Student: Which surface of the target, an HMA domain-containing protein from Desulfovibrionaceae, does this nanobody cover?

Target: MATLKVSGMKSPDCAATISNVVKTADGVEVVNVNYATGEVTYGPTECVDPEIIAEMIKDAGYEPEEN

Starting nanobody: EVQLVESGGGVVQPGGSLRLSCAASGFKVRISVMYWYRQAAGIERELIASIVNESNIDYVDSVKGRFTISRDNSENTMYLQMNSLRAEDTGLYYCARIVFSANSPDGGYLYWGQGTLVTVSS

Predicted structure:
């Protein structure tokens, strides 16, 4: 599992949108989004490029924060 | 701005092949869920192929084994390879992209190209 922080989430609807987007990434099976903290957790990560996840979130209109 | 431009349609004989292209701008095909639809005269648009990612590609039964969806990320283009074409494949072919949104009852909105005409006729 990996976690990144995303700004711009203002409601549970934003969290649902981000969850649906991240679930389409090849190799991702589980996504949890906390709209209050902005944390997006996804996995498994063995075959997942985290840069692609960040790009997907940015394409959806939210700003991923890098560690 | 988001644009989808289909090309590659034409007139072919039954049993022939065509490759359709969907050139995308304003978004990356690599990270997008995309579809091919077709519309015959007098009928609603019909979903024929979908690509969620490289491990999740689906086709309707009527085209399965004959049509192949693919993407070229360096050209930002999606393709539909159509083999063993039949008269019933005649129609206007559209590519589409979903933009996910919680405001849509289907989880997103579809954005369409203008279509490219495929005619299968002897």
């Amino acid at each position: 599992m990996a976690t990144l922080k995303v700004s711009g989430m203002k409601s549970p609807d934003c969290a649902a949108t981000i969850s649906n987007v991240v679930k389409t990434a090849d190799g991702v099976e589980v996504v949890n989004v906390n709209y209050a903290t902005g944390e997006v957790t996804y996995g498994p990560t063995e075959c997942v490029d985290p840069e692609i996840i960040a790009e997907m979130i940015k394409d959806a209109g939210y700003e991923p924060e890098e560690n | 701005e988001v644009q989808l431009v289909e090309s590659g349609g034409g007139v072919v004989q039954p049993g022939g092949s065509l490759r359709l292209s969907c050139a995308a701008s304003g978004f990356k095909v690599r990270i997008s869920v995309m579809y091919w639809y077709r519309q015959a005269a007098g009928i609603e648009r019909e979903l024929i192929a979908s690509i969620v990612n490289e491990s999740n590609i689906d086709y309707v039964d009527s085209v399965k084994g004959r049509f192949t969806i693919s993407r070229d990320n360096s050209e930002n283009t999606m393709y539909l390879q159509m083999n063993s074409l039949r008269a019933e494949d005649t129609g206007l072919y559209y590519c589409a992209r979903i933009v996910f949104s919680a405001n849509s009852p289907d989880g997103g909105y579809l954005y369409w190209g203008q279509g490219t005409l495929v005619t299968v006729s002897s």

Tutor: A mostly helical face, taking in target residues from Asp13 to Asp26 and from Ile52 to Tyr62. Numbering is sequential along each chain, not by an antibody scheme. All structures here are computed, and each outcome comes from comparing predicted interfaces rather than from measurement.

Student: What do the replacements I31N and V52L do?

Tutor: The design scores far below the start. Binder Ile31 in CDR1 lay against target Glu55, Met56 and Asp59, and Val52 in CDR2 against target Thr24; now no reliable pose emerges. Polar asparagine may spoil the packing, or leucine may fit poorly.

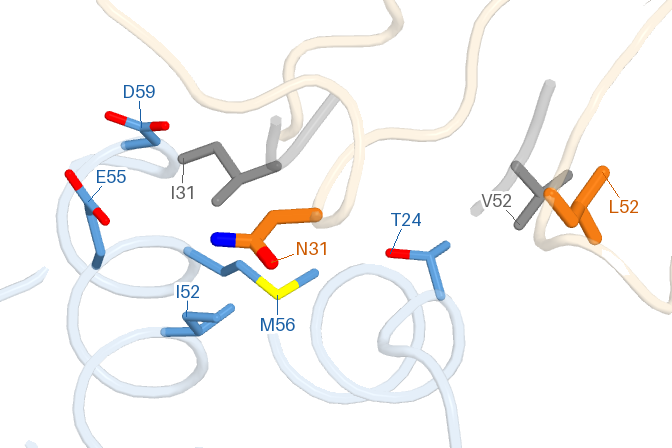
I31N and V52L by target Thr24 and Met56, with old side chains gray, new ones orange and target residues blue. Dashes in these pictures mark polar contacts in a single prediction; a bond that most other predictions lack is treated as absent in the text.

Student: And N53L with S55N, in CDR2?

Tutor: Predicted binding is far weaker, with no dependable placement. Binder Asn53 hydrogen-bonded to the target's Thr24 backbone, and binder Ser55 to target Asp26. Leucine's side chain cannot hydrogen-bond, which may contribute.

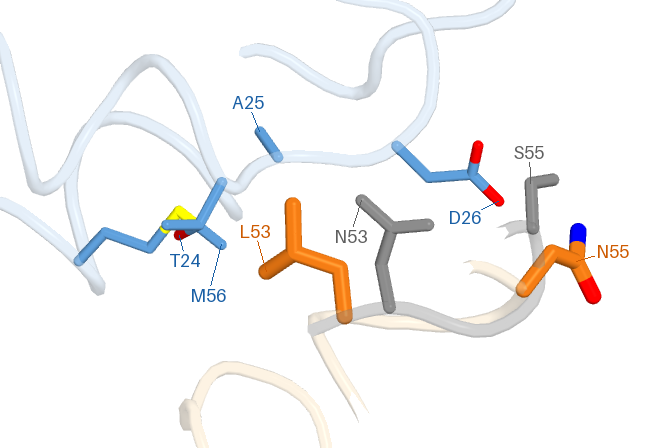
N53L and S55N on the earlier pose, by target Thr24 and Asp26.

Student: What about I31W and S101H?

Tutor: The modelled interface deteriorates sharply, leaving the pose uncertain. Tryptophan may be too bulky for binder Ile31's spot against the helix, though CDR3's Ser101, which grazed target Thr17, also grows.

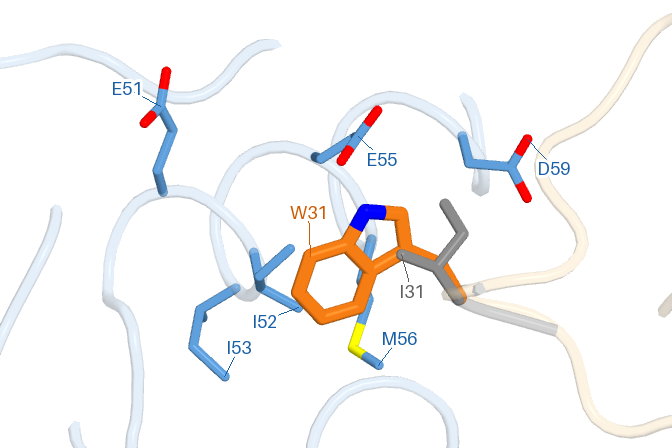
I31W on the earlier pose, by target Ile52 and Met56.

Student: F100N and A102N, in CDR3?

Tutor: This scores far below the start. Binder Phe100 covered target Asn20, Val21 and Thr24, while binder Ala102 met target Asp13 and hydrogen-bonded through its backbone to Thr17. The new contacts are unclear, but losing the ring plausibly costs nonpolar packing.

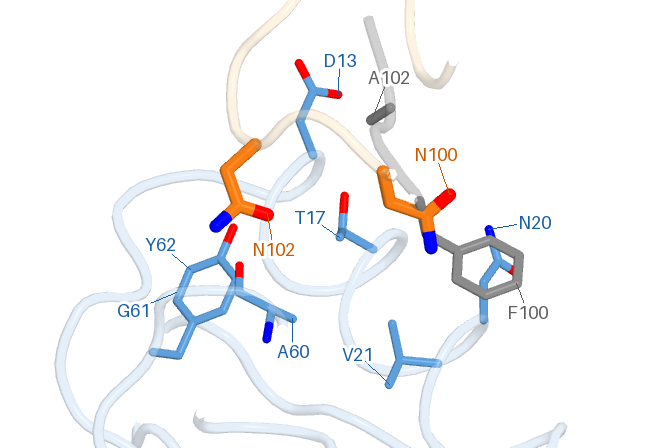
F100N and A102N on the earlier pose, by target Asp13 and Val21.

Student: How do K28R and S32A fare in CDR1?

Tutor: The modelled interface improves, and this becomes the working design. Binder residue 28 only brushes target Glu55 before and after, and 32 has no lasting contact, so their contacts don't explain the gain.

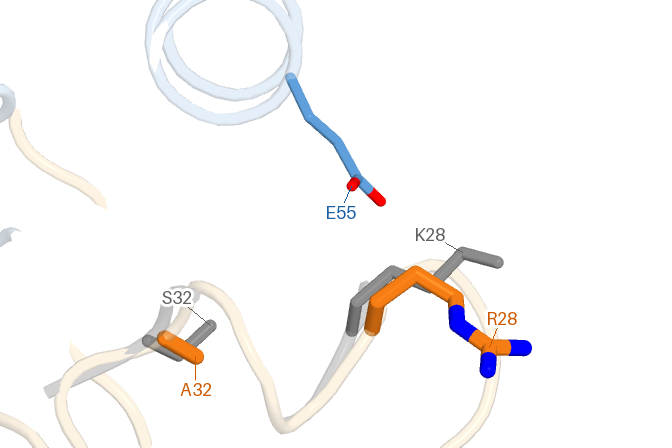
K28R and S32A by target Glu55.

Student: What if I31N comes with N53K?

Tutor: The result scores far below the working design and has no trustworthy pose. Binder Ile31, which by now also touches target Ile52, turns polar, and lysine may be too long to copy binder Asn53's hydrogen bond.

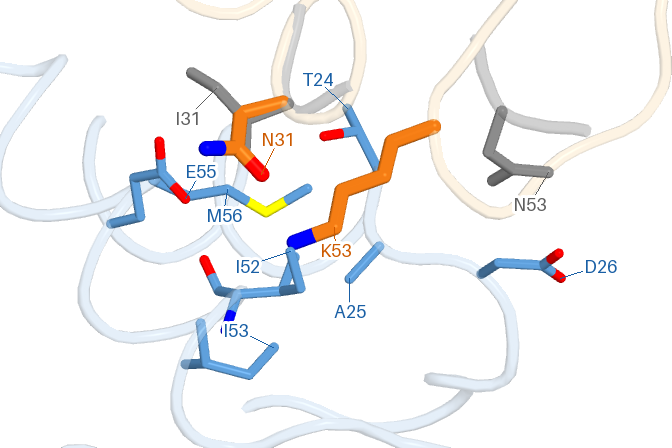
I31N and N53K on the earlier pose, by target Asp26 and Met56.

Student: V52T and S55W?

Tutor: Binding is predicted to be much weaker, and the placement is unsettled. Threonine adds a hydroxyl where valine met target Thr24, while tryptophan removes the small hydrogen-bond partner of target Asp26. Either could matter.

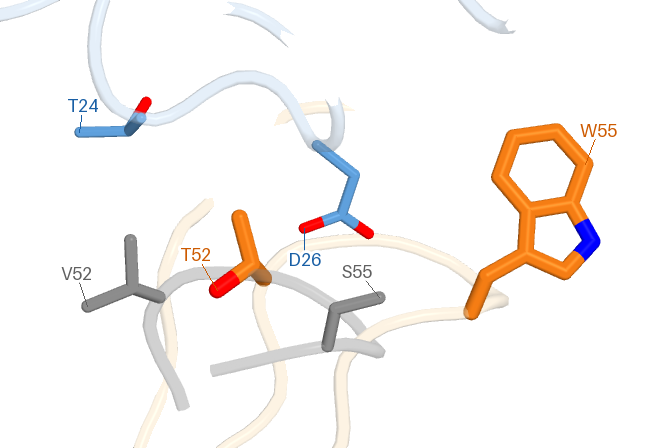
V52T and S55W by target Thr24 and Asp26.

Student: And I98L with S104A, in CDR3?

Tutor: This design is predicted to bind more tightly, so both replacements are carried forward. Neither position holds a steady target contact, old or new. An effect on loop shape is possible, but that is conjecture.

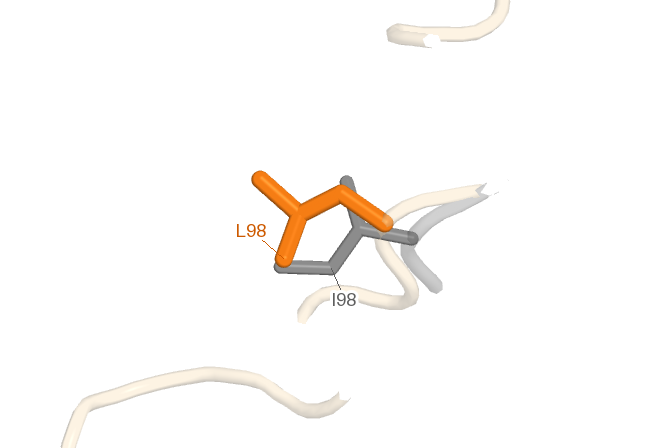
I98L, with no target residue near enough to draw.

Student: What comes of F100R and A102T?

Tutor: The modelled interface deteriorates greatly, with no convincing pose. Arginine brings charge where the ring covered target Val21, and branched threonine may crowd target Asp13 and Cys14, where alanine rested.

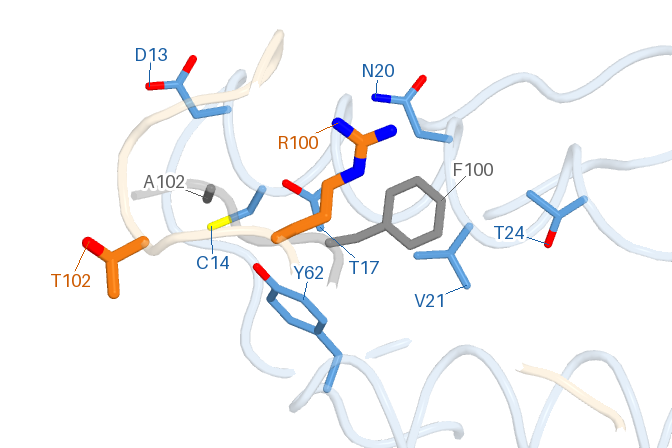
F100R and A102T on the earlier pose, by target Cys14 and Val21.

Student: V52I and D58N, in CDR2?

Tutor: They score about level with the working design and are not kept. Isoleucine rests on target Thr24 as valine did, suggesting room for an extra carbon. Binder residue 58 makes no stable contact either way.

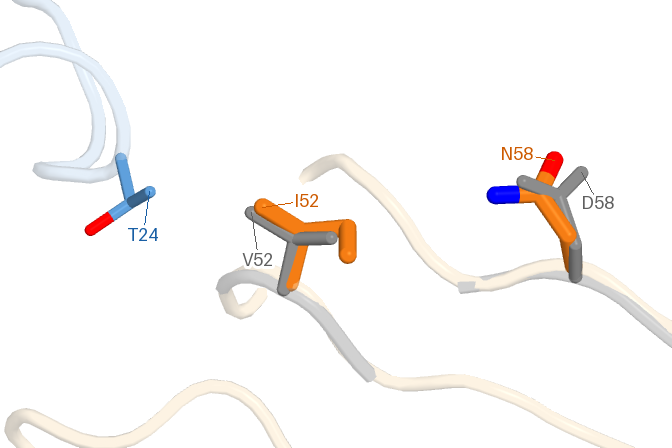
V52I and D58N by target Thr24.

Student: How about R28L and L110D?

Tutor: That design scores far below the working one and cannot be placed reliably. Binder Arg28, now lying against target Glu55, loses a charge that suits that acid. CDR3's Leu110 had no steady target contact, though aspartate there might disturb the loop.

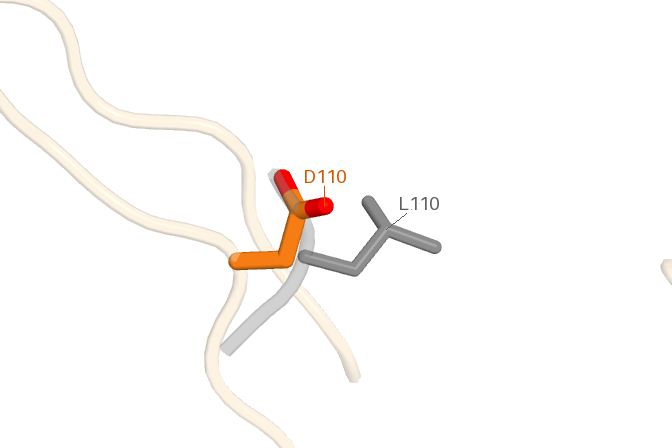
L110D on the earlier pose, with no target residue near enough to draw.

Student: R30M and I31L, in CDR1?

Tutor: The nanobody is predicted to bind far more weakly, its pose in doubt. Binder Arg30 leaned on target Ile52 and formed a salt bridge with Glu55, which methionine cannot do. Leucine keeps position 31 nonpolar but changes its shape, so it may contribute too.

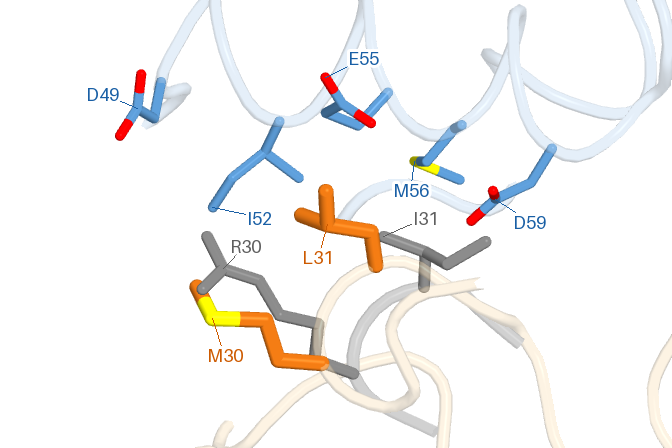
R30M and I31L by target Ile52, Glu55 and Met56.

Student: And R30H with S55R?

Tutor: It scores below the working design. Binder His30 hydrogen-bonds to target Glu55 in place of the salt bridge, and binder residues 30 and 31 both lose their packing with target Ile52. Binder Arg55 trades serine's hydrogen bond for a salt bridge to target Asp26, apparently without making up the loss.

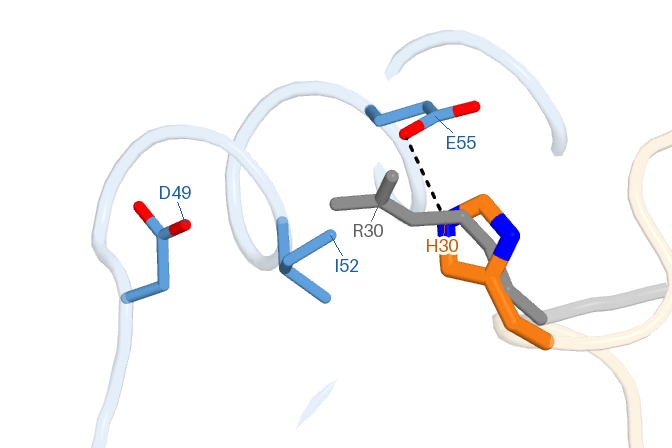
R30H by target Asp49, Ile52 and Glu55.

Student: What do N53Q and R97N give?

Tutor: Much weaker predicted binding, and no clear pose. CDR3's Arg97 formed a salt bridge with target Asp59, which neutral asparagine cannot keep. Glutamine retains binder Asn53's amide, but may overshoot the target's Thr24 backbone.

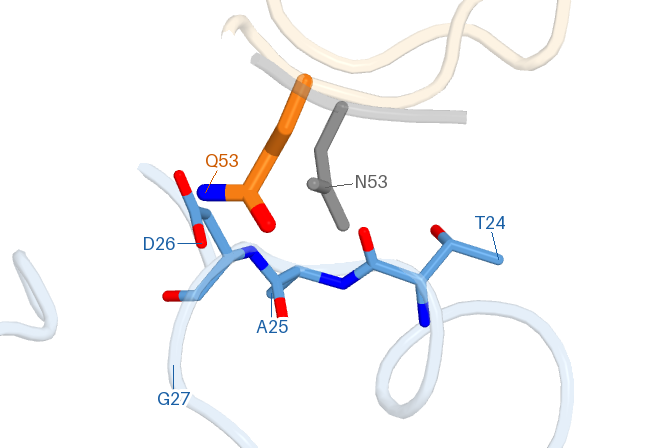
N53Q on the earlier pose, by target Thr24 and Asp26.

Student: R28S and N53D?

Tutor: The modelled interface deteriorates severely, leaving the new contacts unknown. Aspartate cannot donate a side-chain hydrogen bond as asparagine can, and may repel target Asp26. Serine also removes a positive charge beside target Glu55.

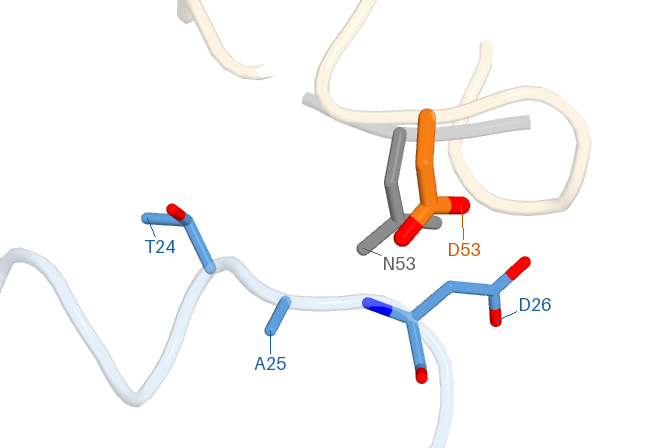
N53D on the earlier pose, by target Thr24 and Asp26.

Student: What about V33P and S101T?

Tutor: The pair scores below the working design. In CDR1, Pro33 meets target Thr24 as valine did, and binder residue 101 still skims target Thr17. Binder Arg28 gains a salt bridge to target Glu55, but binder Ile31 loses target Ile52, perhaps because proline shifts the loop.

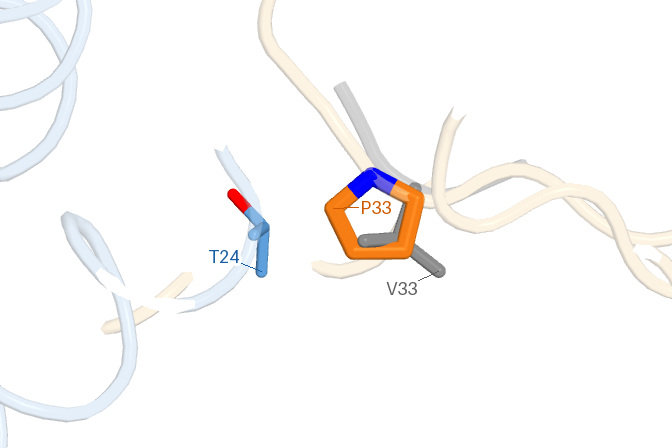
V33P by target Thr24.

Student: And D58N with G108S?

Tutor: This scores above the working design, and both are kept. Neither CDR2's residue 58 nor CDR3's 108 steadily touches the target before or after, so contacts offer no explanation. Serine might stiffen the loop, or shedding a negative charge might suit this acidic surface.

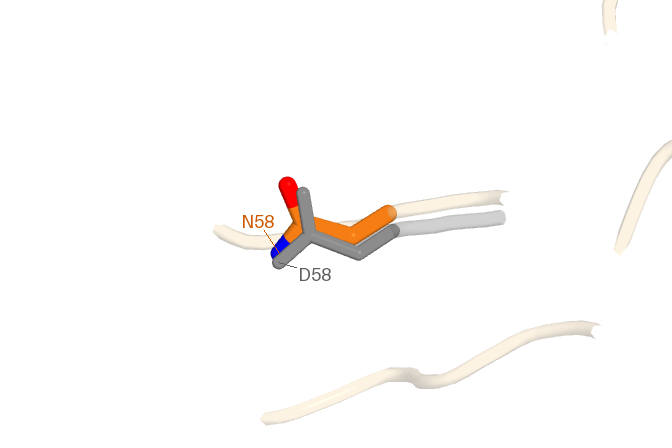
D58N, with no target residue near enough to draw.

Student: Which design comes out best overall?

Tutor: That one, carrying K28R, S32A, D58N, I98L, S104A and G108S. It scores far above the start, and its predicted interface is moderately confident.

Final nanobody: EVQLVESGGGVVQPGGSLRLSCAASGFRVRIAVMYWYRQAAGIERELIASIVNESNINYVDSVKGRFTISRDNSENTMYLQMNSLRAEDTGLYYCARLVFSANAPDGSYLYWGQGTLVTVSS

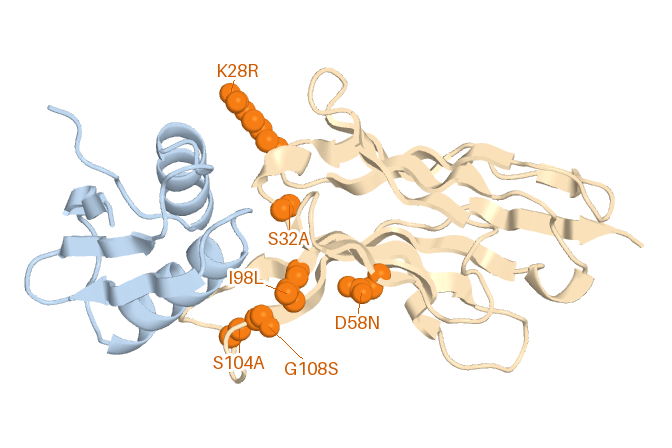
The final complex, with the target pale blue, the binder pale orange and side chains that differ from the start as orange spheres.

Student: So what does this target want from a binder?

Tutor: The predictions favor nonpolar packing, with binder Ile31 on target Ile52 and Met56, binder Phe100 over target Asn20, Val21 and Thr24, and binder Val33 and Val52 on that same threonine. Isoleucine also seems tolerated at binder position 52. The binder's small Ala102 fits beside target Asp13 and Cys14.

Around these, they favor binder arginines at 28, 30 and 97 facing target Glu55 and Asp59, and short hydrogen-bonding side chains, binder Asn53 and Ser55, at the target's Thr24 backbone and Asp26.

They argue against making binder positions 31 or 100 polar, enlarging 55 or 102, replacing Asn53 or removing those arginines, although paired replacements leave individual blame uncertain. The predicted gains come from keeping this core and making modest changes at positions with little or no target contact.